Designing a minibinder against a phage tail protein

A phenylalanine sits on a helix of the target, a phage tail protein from Enterobacteriaceae, with its greasy ring among polar and charged neighbours. It belongs to the site that an 87-residue minibinder is modelled to cover. All structures and binding outcomes here are computed estimates, and none has been measured.

The target sequence, possibly a single domain: MENYYYSPKENIFYPTSIRRLYEQANSWPSECTPVSDAIFEEFSDIPKGKQRIVGKDGMPALIDIPIKE

The starting binder: SSEAAARAKYREMFKMLAAKGADGLDDMFGKDPDTRISFLRTFENAVKDLEGDPDAVKELLKLIDYVQSGKYGSALDAIEKLIELLA

This is the structural model for those sequences.
Amino acid sequence: MENYYYSPKENIFYPTSIRRLYEQANSWPSECTPVSDAIFEEFSDIPKGKQRIVGKDGMPALIDIPIKE
Amino acid sequence: SSEAAARAKYREMFKMLAAKGADGLDDMFGKDPDTRISFLRTFENAVKDLEGDPDAVKELLKLIDYVQSGKYGSALDAIEKLIELLA
Repeated sequence: MENYYYSPKENIFYPTSIRRLYEQANSWPSECTPVSDAIFEEFSDIPKGKQRIVGKDGMPALIDIPIKE
Repeated sequence: SSEAAARAKYREMFKMLAAKGADGLDDMFGKDPDTRISFLRTFENAVKDLEGDPDAVKELLKLIDYVQSGKYGSALDAIEKLIELLA
């Protein structure tokens, strides 16, 4: 069992350990997939100048954000 | 009790976070991913520790979503509600 789910619609991660509490609150996402801890860490620990987006395959991806002076 | 100790501990943490304001939360979570991930895990643990308080759980789940979505004004609002709920 993976520790996190990823929702492409919401572009956020949902901890499996509290899934029941999300469901009781009617806020568990309808479309989500379990992801490895490595994917969660890579795409939650976002380097400066980057942002997380939903990739073409429905998995997270990183892109550059514009730098403002 | 252990629940009362948990409530007091989390309430003090939320007071510290609220004192930073929305700009401070943006600096802390938006520009420091290690700190953001550390606090997201702390909020996950808070949900489990406070599961007997459905109002607190509801606000904590919103806070987790807001922090991951970069909505730090909304995160501050949720934190301020949590301070009141945990009083």

That phenylalanine is target Phe40. The binder approaches mainly through its third and fourth helices. Each step edits the best design so far, is compared with it, and is carried forward only where stated. Residues belong to the binder unless marked as the target's.

Step 1. Do p.Arg36Ile, p.Glu44Tyr, p.Leu61Ile and p.Ile64Trp together hurt or help binding?

Prediction: They hurt. Beforehand, Arg36 hydrogen-bonds to the backbone of target Ser44, Glu44 bonds to target Tyr4 and Ser17, and Leu61 rests on target Tyr22, which Ile64 grazes. The variant cannot be placed reliably, and no single edit can be blamed.

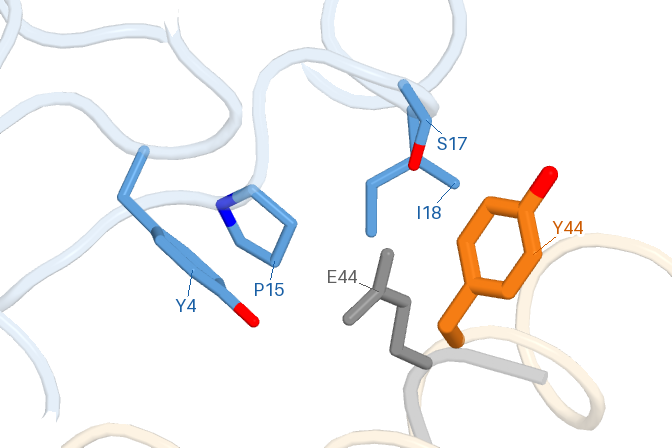
The p.Glu44Tyr edit, with the old side chain gray, the new one orange, and target Tyr4, Pro15, Ser17 and Ile18 blue. Only one of the repeated predictions is pictured each time, with dashes for its possible hydrogen bonds; the discussion ignores those that don't recur across predictions.

Step 2. Are p.Ile37Asn and p.Ile64Val predicted to strengthen or weaken binding?

Prediction: They weaken it. Ile37, on helix 3, lies against target Phe40 and Ser44, and the variant has no dependable binding arrangement. A polar amide may suit that spot less well than a hydrocarbon, though position 64 also changes.

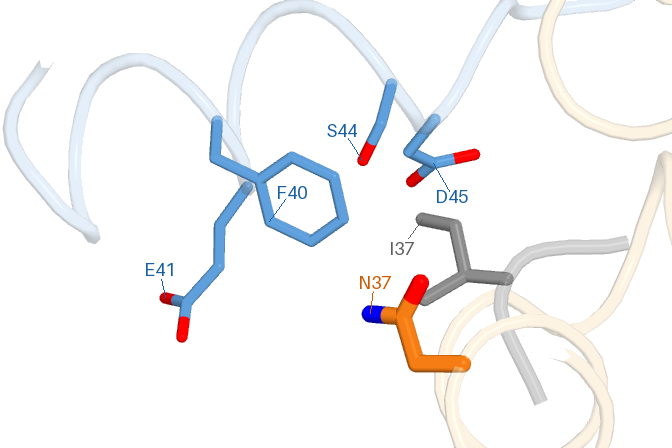
The p.Ile37Asn edit beside target Phe40, Glu41, Ser44 and Asp45.

Step 3. Would the binder bind better or worse after p.Gly30Thr?

Prediction: Much better, and the edit is kept. Gly30, on helix 2, has no lasting contact, whereas threonine leans on target Lys48. Glu44 loses its hydrogen bond to target Tyr4. The added packing may help in this particular design.

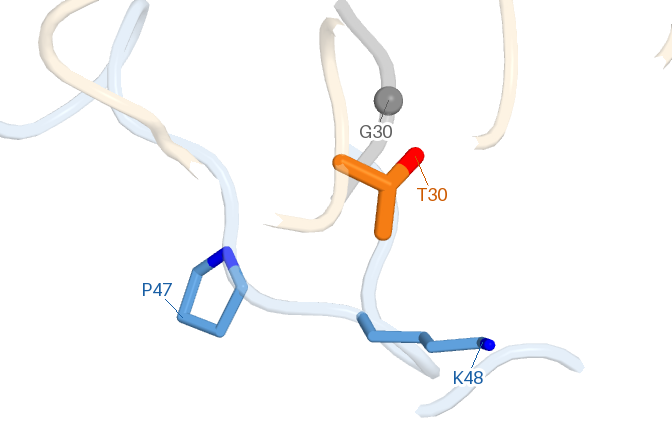
The p.Gly30Thr edit near target Pro47 and Lys48, with the old binder overlaid on the new pose.

Step 4. Is p.Asp32Ile likely to harm binding?

Prediction: No, it is likely beneficial, and it carries forward. Neither loop residue contacts the target consistently, so the effect is probably indirect. Pro33 leaves target Asp45 while the Asp34 backbone bonds to it, Leu40 meets target Phe40, and Glu44 regains target Tyr4.

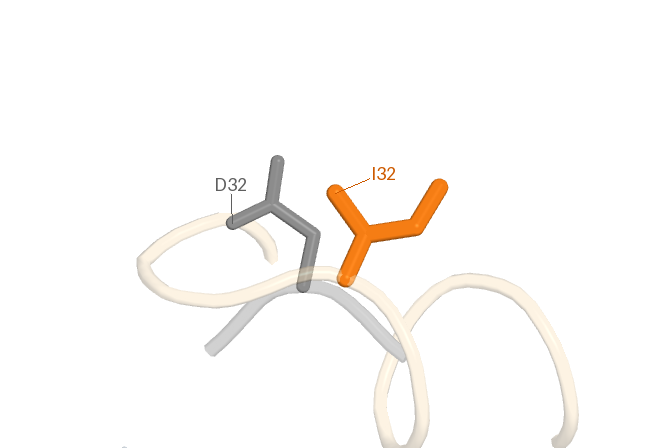
The p.Asp32Ile edit, with no target residue close enough to draw.

Step 5. Is binding preserved, improved or reduced following p.Asn45Lys?

Prediction: Preserved, and Asn45 stays. This helix 3 position makes no steady contact with either side chain, which may be why the added charge matters little.

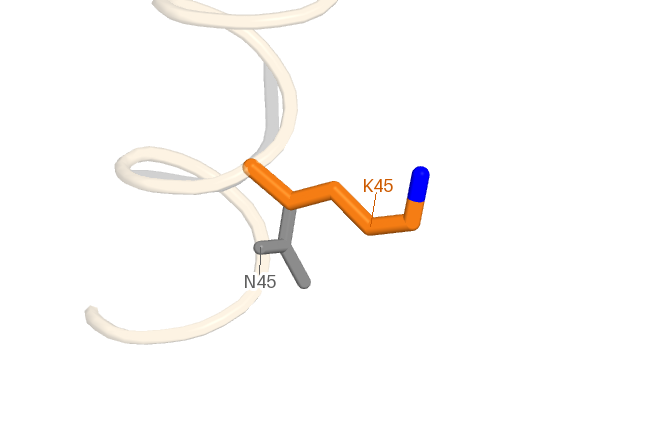
The p.Asn45Lys edit, with no target residue nearby.

Step 6. Is p.Thr30Gly an improvement or a regression?

Prediction: Neither; it performs on par, and Thr30 stays. Threonine now only brushes target Ile46 and Lys48. Glycine gives that up, while Leu40 leaves target Phe40 and Glu44 loses target Tyr4. The contacts do not fully explain why reversing a large gain costs so little.

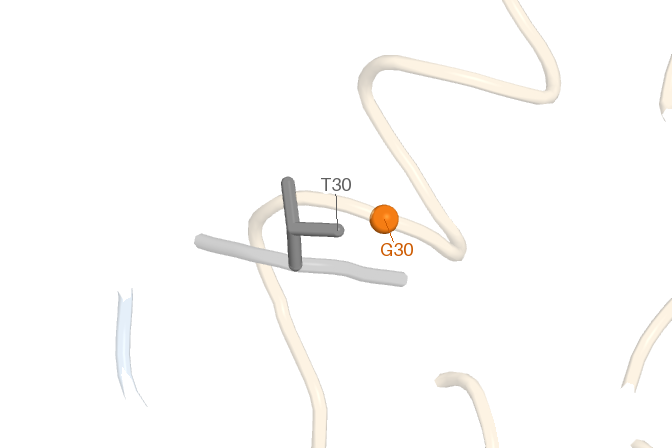
The p.Thr30Gly edit, with no target residue in range.

Step 7. Do p.Arg36Trp, p.Glu44Phe, p.Leu61Asp and p.Asp65Arg hurt or help binding?

Prediction: They hurt badly. No trustworthy complex emerges. The edits replace the hydrogen-bonding Glu44, a lightly engaged Arg36, and the side chains resting on target Tyr22 and Ile12. A charge in place of Leu61 is a plausible culprit, but this step does not isolate it.

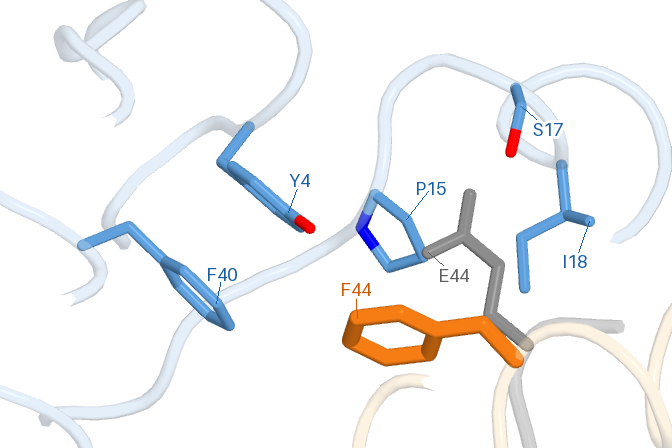
The p.Glu44Phe edit among target Tyr4, Pro15, Ser17, Ile18 and Phe40.

Step 8. Are p.Lys31Leu, p.Arg41Leu, p.Asp65Asn and p.Gln68Met expected to strengthen or weaken binding?

Prediction: They weaken it. Leu41 cannot keep arginine's salt bridge to target Glu41. Met68 still covers target Ile12 and Phe13 but loses the hydrogen bond to the latter's backbone. These losses may outweigh a new bond from Asn65 to target Tyr22 and the removal of a like charge beside target Lys48.

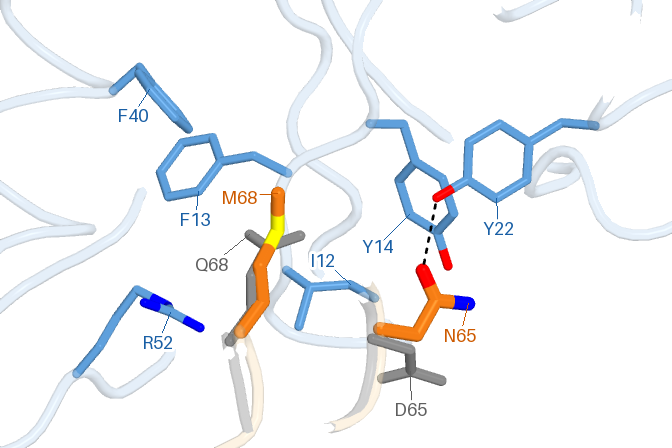
The p.Gln68Met and p.Asp65Asn edits near target Ile12, Phe13, Tyr22 and Arg52.

Step 9. Would binding be better or worse after p.Pro33Lys, p.Leu40Arg, p.Glu44Leu and p.Val57Ile?

Prediction: Far worse. The variant's position on the target is uncertain. Leu40 previously lies against target Phe40, where arginine's charge may be unwelcome, and leucine cannot reproduce Glu44's hydrogen bonds. The individual effects cannot be separated.

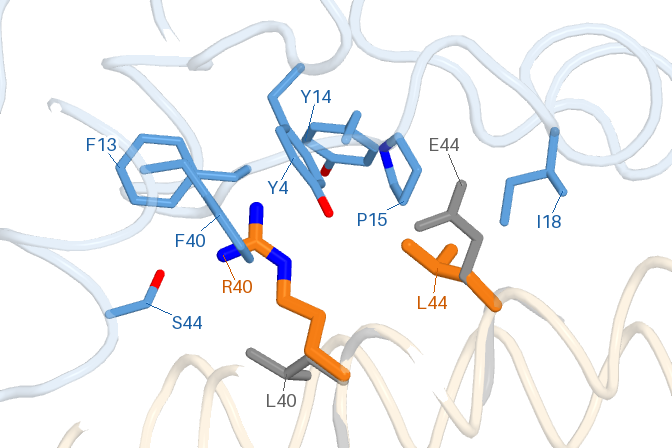
The p.Glu44Leu and p.Leu40Arg edits, overlaid on the earlier pose, near target Tyr4, Phe13, Pro15 and Phe40.

Step 10. Are p.Asp34Gly and p.Val47Ala likely to be harmful?

Prediction: No, likely beneficial, and both are kept. Gly34 preserves the loop's backbone bond to target Asp45 while removing a neighbouring negative charge, plausibly easing repulsion. Ala47 keeps target Ile18 but releases target Leu21, which Val57 now meets. Asp27 gains a salt bridge to target Lys48. Either edit could be responsible.

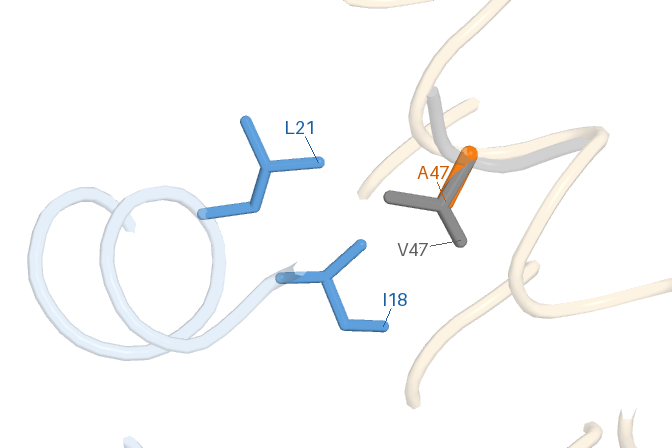
The p.Val47Ala edit beside target Ile18 and Leu21.

Step 11. Is binding preserved, improved or reduced following p.Thr35Val?

Prediction: Preserved, so Thr35 remains. Neither residue engages the target from this spot early in helix 3, and exchanging a hydroxyl for a methyl seems immaterial.

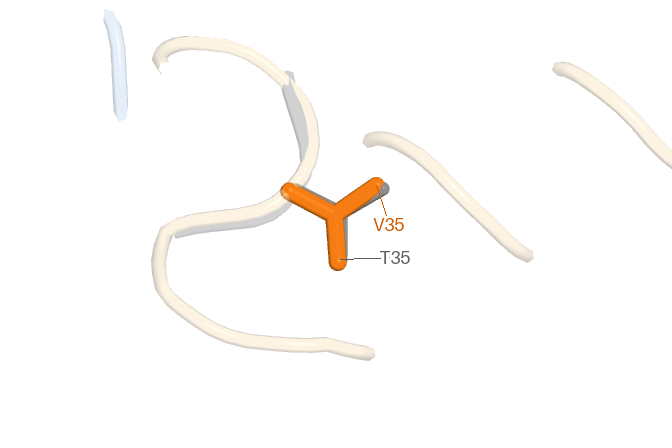
The p.Thr35Val edit, with no target residue close by.

Step 12. Is the variant with p.Thr30Gln and p.Ala47Leu an improvement or a regression?

Prediction: A regression. Leu47 reaches target Leu21 as well as target Ile18, but Gln30 only skims the target's loop, and Asp27 loses its salt bridge to target Lys48. The larger side chains may shift how the binder sits.

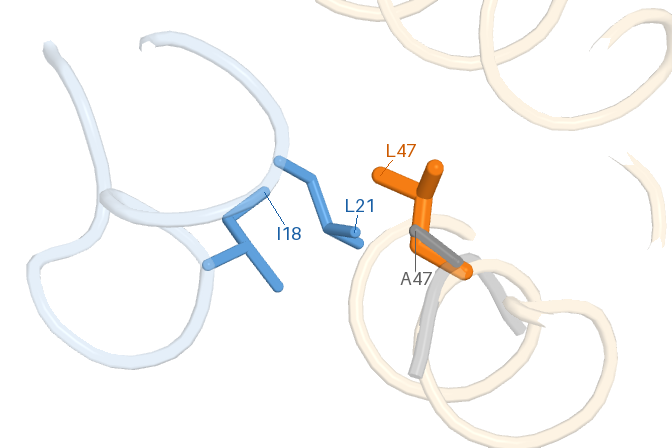
The p.Ala47Leu edit beside target Ile18 and Leu21.

Step 13. Do p.Glu44Arg, p.Ala47Ile, p.Glu51Pro and p.Gln68Asn hurt or help binding?

Prediction: They hurt greatly. With no reliable model of the complex, the reasons are guesses. Proline cannot form Glu51's salt bridge to target Arg20, and asparagine may be too short to fit target Ile12 and Phe13 as Gln68 does.

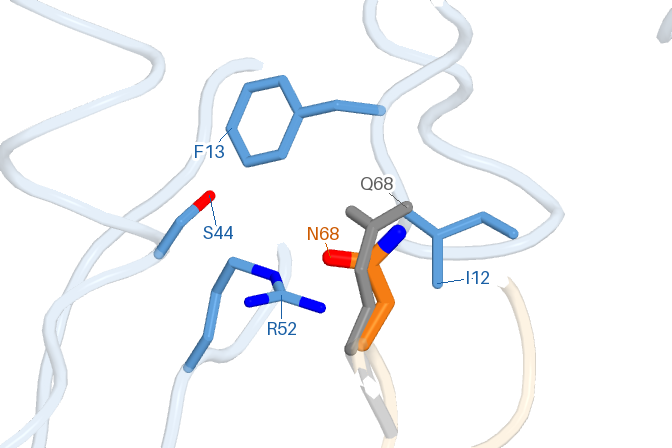
The p.Gln68Asn edit, overlaid on the earlier pose, near target Ile12, Phe13, Ser44 and Arg52.

Step 14. Are p.Ala47Asp and p.Glu51Trp predicted to strengthen or weaken binding?

Prediction: They weaken it sharply. Asp47 takes over the salt bridge to target Arg20 but abandons target Ile18, and Trp51 merely grazes target Leu21. The bridge from Asp27 to target Lys48 also goes. Moving the acid from a loop to a spot beside nonpolar residues may be costly.

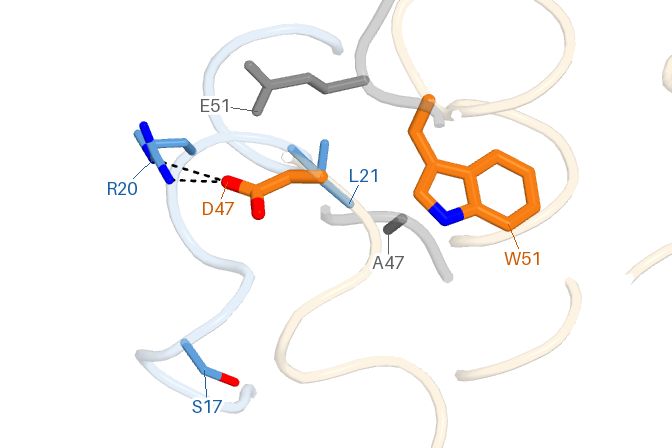
The p.Ala47Asp and p.Glu51Trp edits near target Ser17, Arg20 and Leu21, with the old binder overlaid on the new pose.

Step 15. Would the binder bind better or worse after p.Gln68Asp?

Prediction: Much worse. On helix 4, Asp68 keeps glutamine's hydrogen bonds, adds one to target Ser44 and forms a salt bridge with target Arg52. However, it loses target Ile12, and Leu40 leaves target Phe40. Lost packing and the cost of stripping water from a carboxylate may outweigh the polar gains.

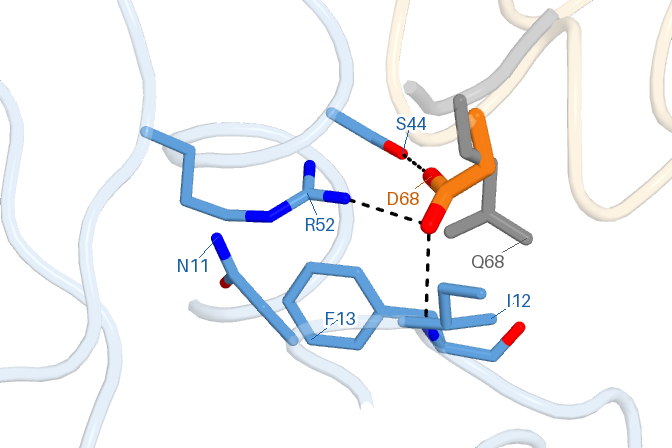
The p.Gln68Asp edit among target Ile12, Phe13, Ser44 and Arg52.

Step 16. Is p.Leu61Glu likely to harm binding?

Prediction: Yes, severely. Leu61, on helix 4, lies against target Tyr22, and with glutamate there the binder finds no convincing placement. This lone edit suggests that the aromatic surface tolerates an acid poorly, consistent with step 7.

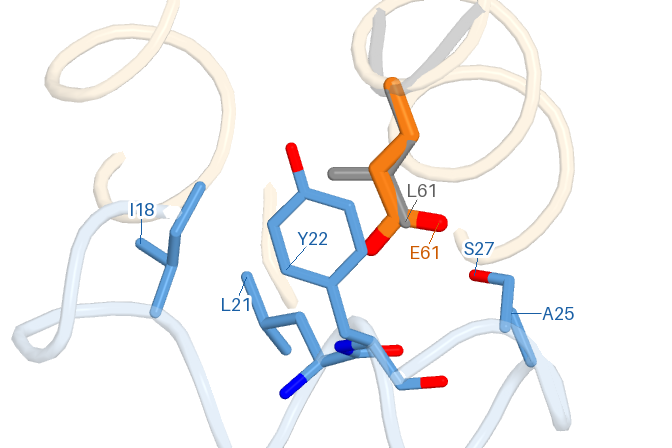
The p.Leu61Glu edit, overlaid on the earlier pose, near target Ile18, Leu21, Tyr22 and Ala25.

Step 17. Is binding preserved, improved or reduced following p.Lys31Gly, p.Ile37Val, p.Glu44Phe and p.Asp65Ser?

Prediction: Improved, and all four carry forward. Phe44 gives up glutamate's bond to target Ser17 and nestles against target Tyr4, Pro15 and Phe40, natural partners for a ring. Val37 releases target Phe40 but retains target Glu41, Ser44 and Asp45. Gly31 removes a positive charge near target Lys48, and Ser65 hardly reaches target Ile12. The credit belongs to the group.

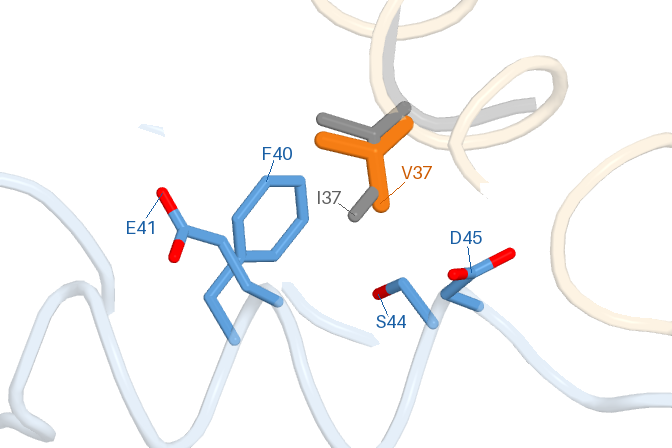
The p.Ile37Val edit beside target Phe40, Glu41, Ser44 and Asp45.

Step 18. Is p.Phe44Arg an improvement or a regression?

Prediction: Neither, and Phe44 stays. Arginine loses target Phe40 but hydrogen-bonds to target Tyr4 and lies along target Pro15 and Ile18. Its long chain and polar tip apparently compensate, so a ring seems optional here.

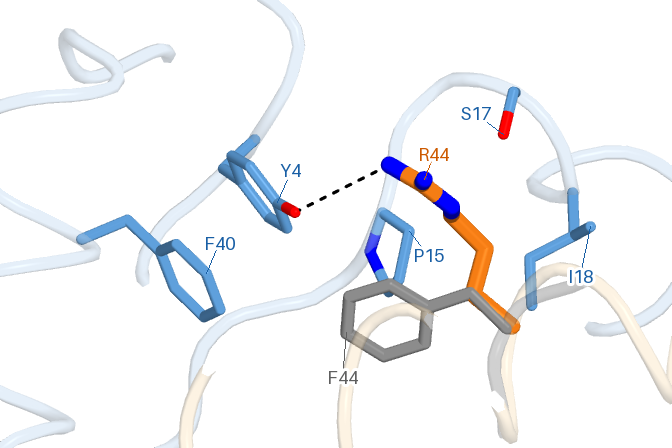
The p.Phe44Arg edit among target Tyr4, Pro15, Ser17, Ile18 and Phe40.

Step 19. Do p.Thr30Ser and p.Val37Ile hurt or help binding?

Prediction: Neither, and the pair is not adopted. Ser30 keeps threonine's packing and backbone-to-backbone bond with target Lys48, while Ile37 touches the same target residues as valine. Both conservative swaps appear to be tolerated.

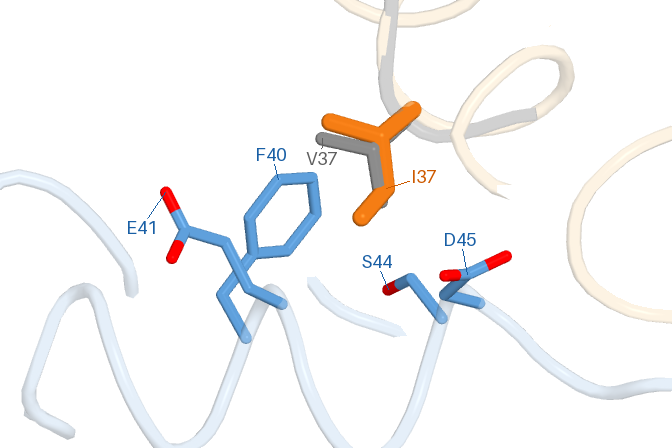
The p.Val37Ile edit beside target Phe40, Glu41, Ser44 and Asp45.

The best design overall comes from step 17 and is predicted to bind far better than the start. It carries p.Gly30Thr, p.Lys31Gly, p.Asp32Ile, p.Asp34Gly, p.Ile37Val, p.Glu44Phe, p.Val47Ala and p.Asp65Ser.

Its sequence: SSEAAARAKYREMFKMLAAKGADGLDDMFTGIPGTRVSFLRTFFNAAKDLEGDPDAVKELLKLISYVQSGKYGSALDAIEKLIELLA

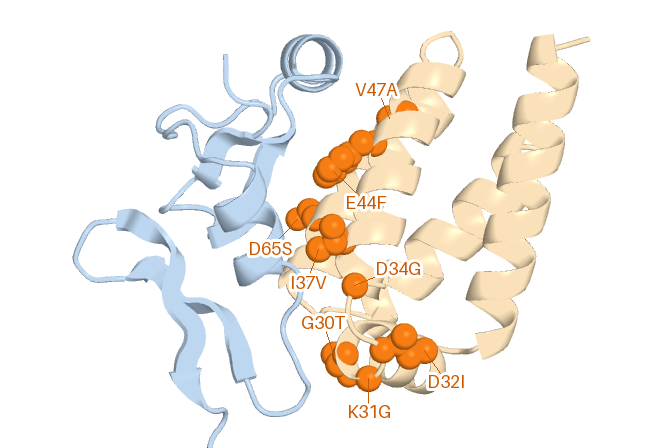
The final complex, with the target pale blue, the binder pale orange and side chains that differ from the start as orange spheres.

What does this target want? The clearest predictions favor leucine at position 61, against target Tyr22, and glutamine at 68, which covers target Ile12 and bonds to the backbone of target Phe13. An acid at either position is enough for a large predicted loss.

Along helix 3, the predictions favor valine or isoleucine at 37, leucine at 40 against target Phe40, phenylalanine or arginine at 44 over target Pro15, and a small alanine at 47, although most of this evidence comes from combined edits. Around that core, the modelled interface pairs Asp27, Arg41 and Glu51 with target Lys48, Glu41 and Arg20 respectively. Thr30 and Gly34 hold the target's loop through their backbones, while Arg36 bonds to the backbone of target Ser44 and Ile46.

The favored designs also shed like charges near target Asp45 and Lys48. Above all, the predictions argue against trading nonpolar packing for an acidic side chain, even when it gains a salt bridge.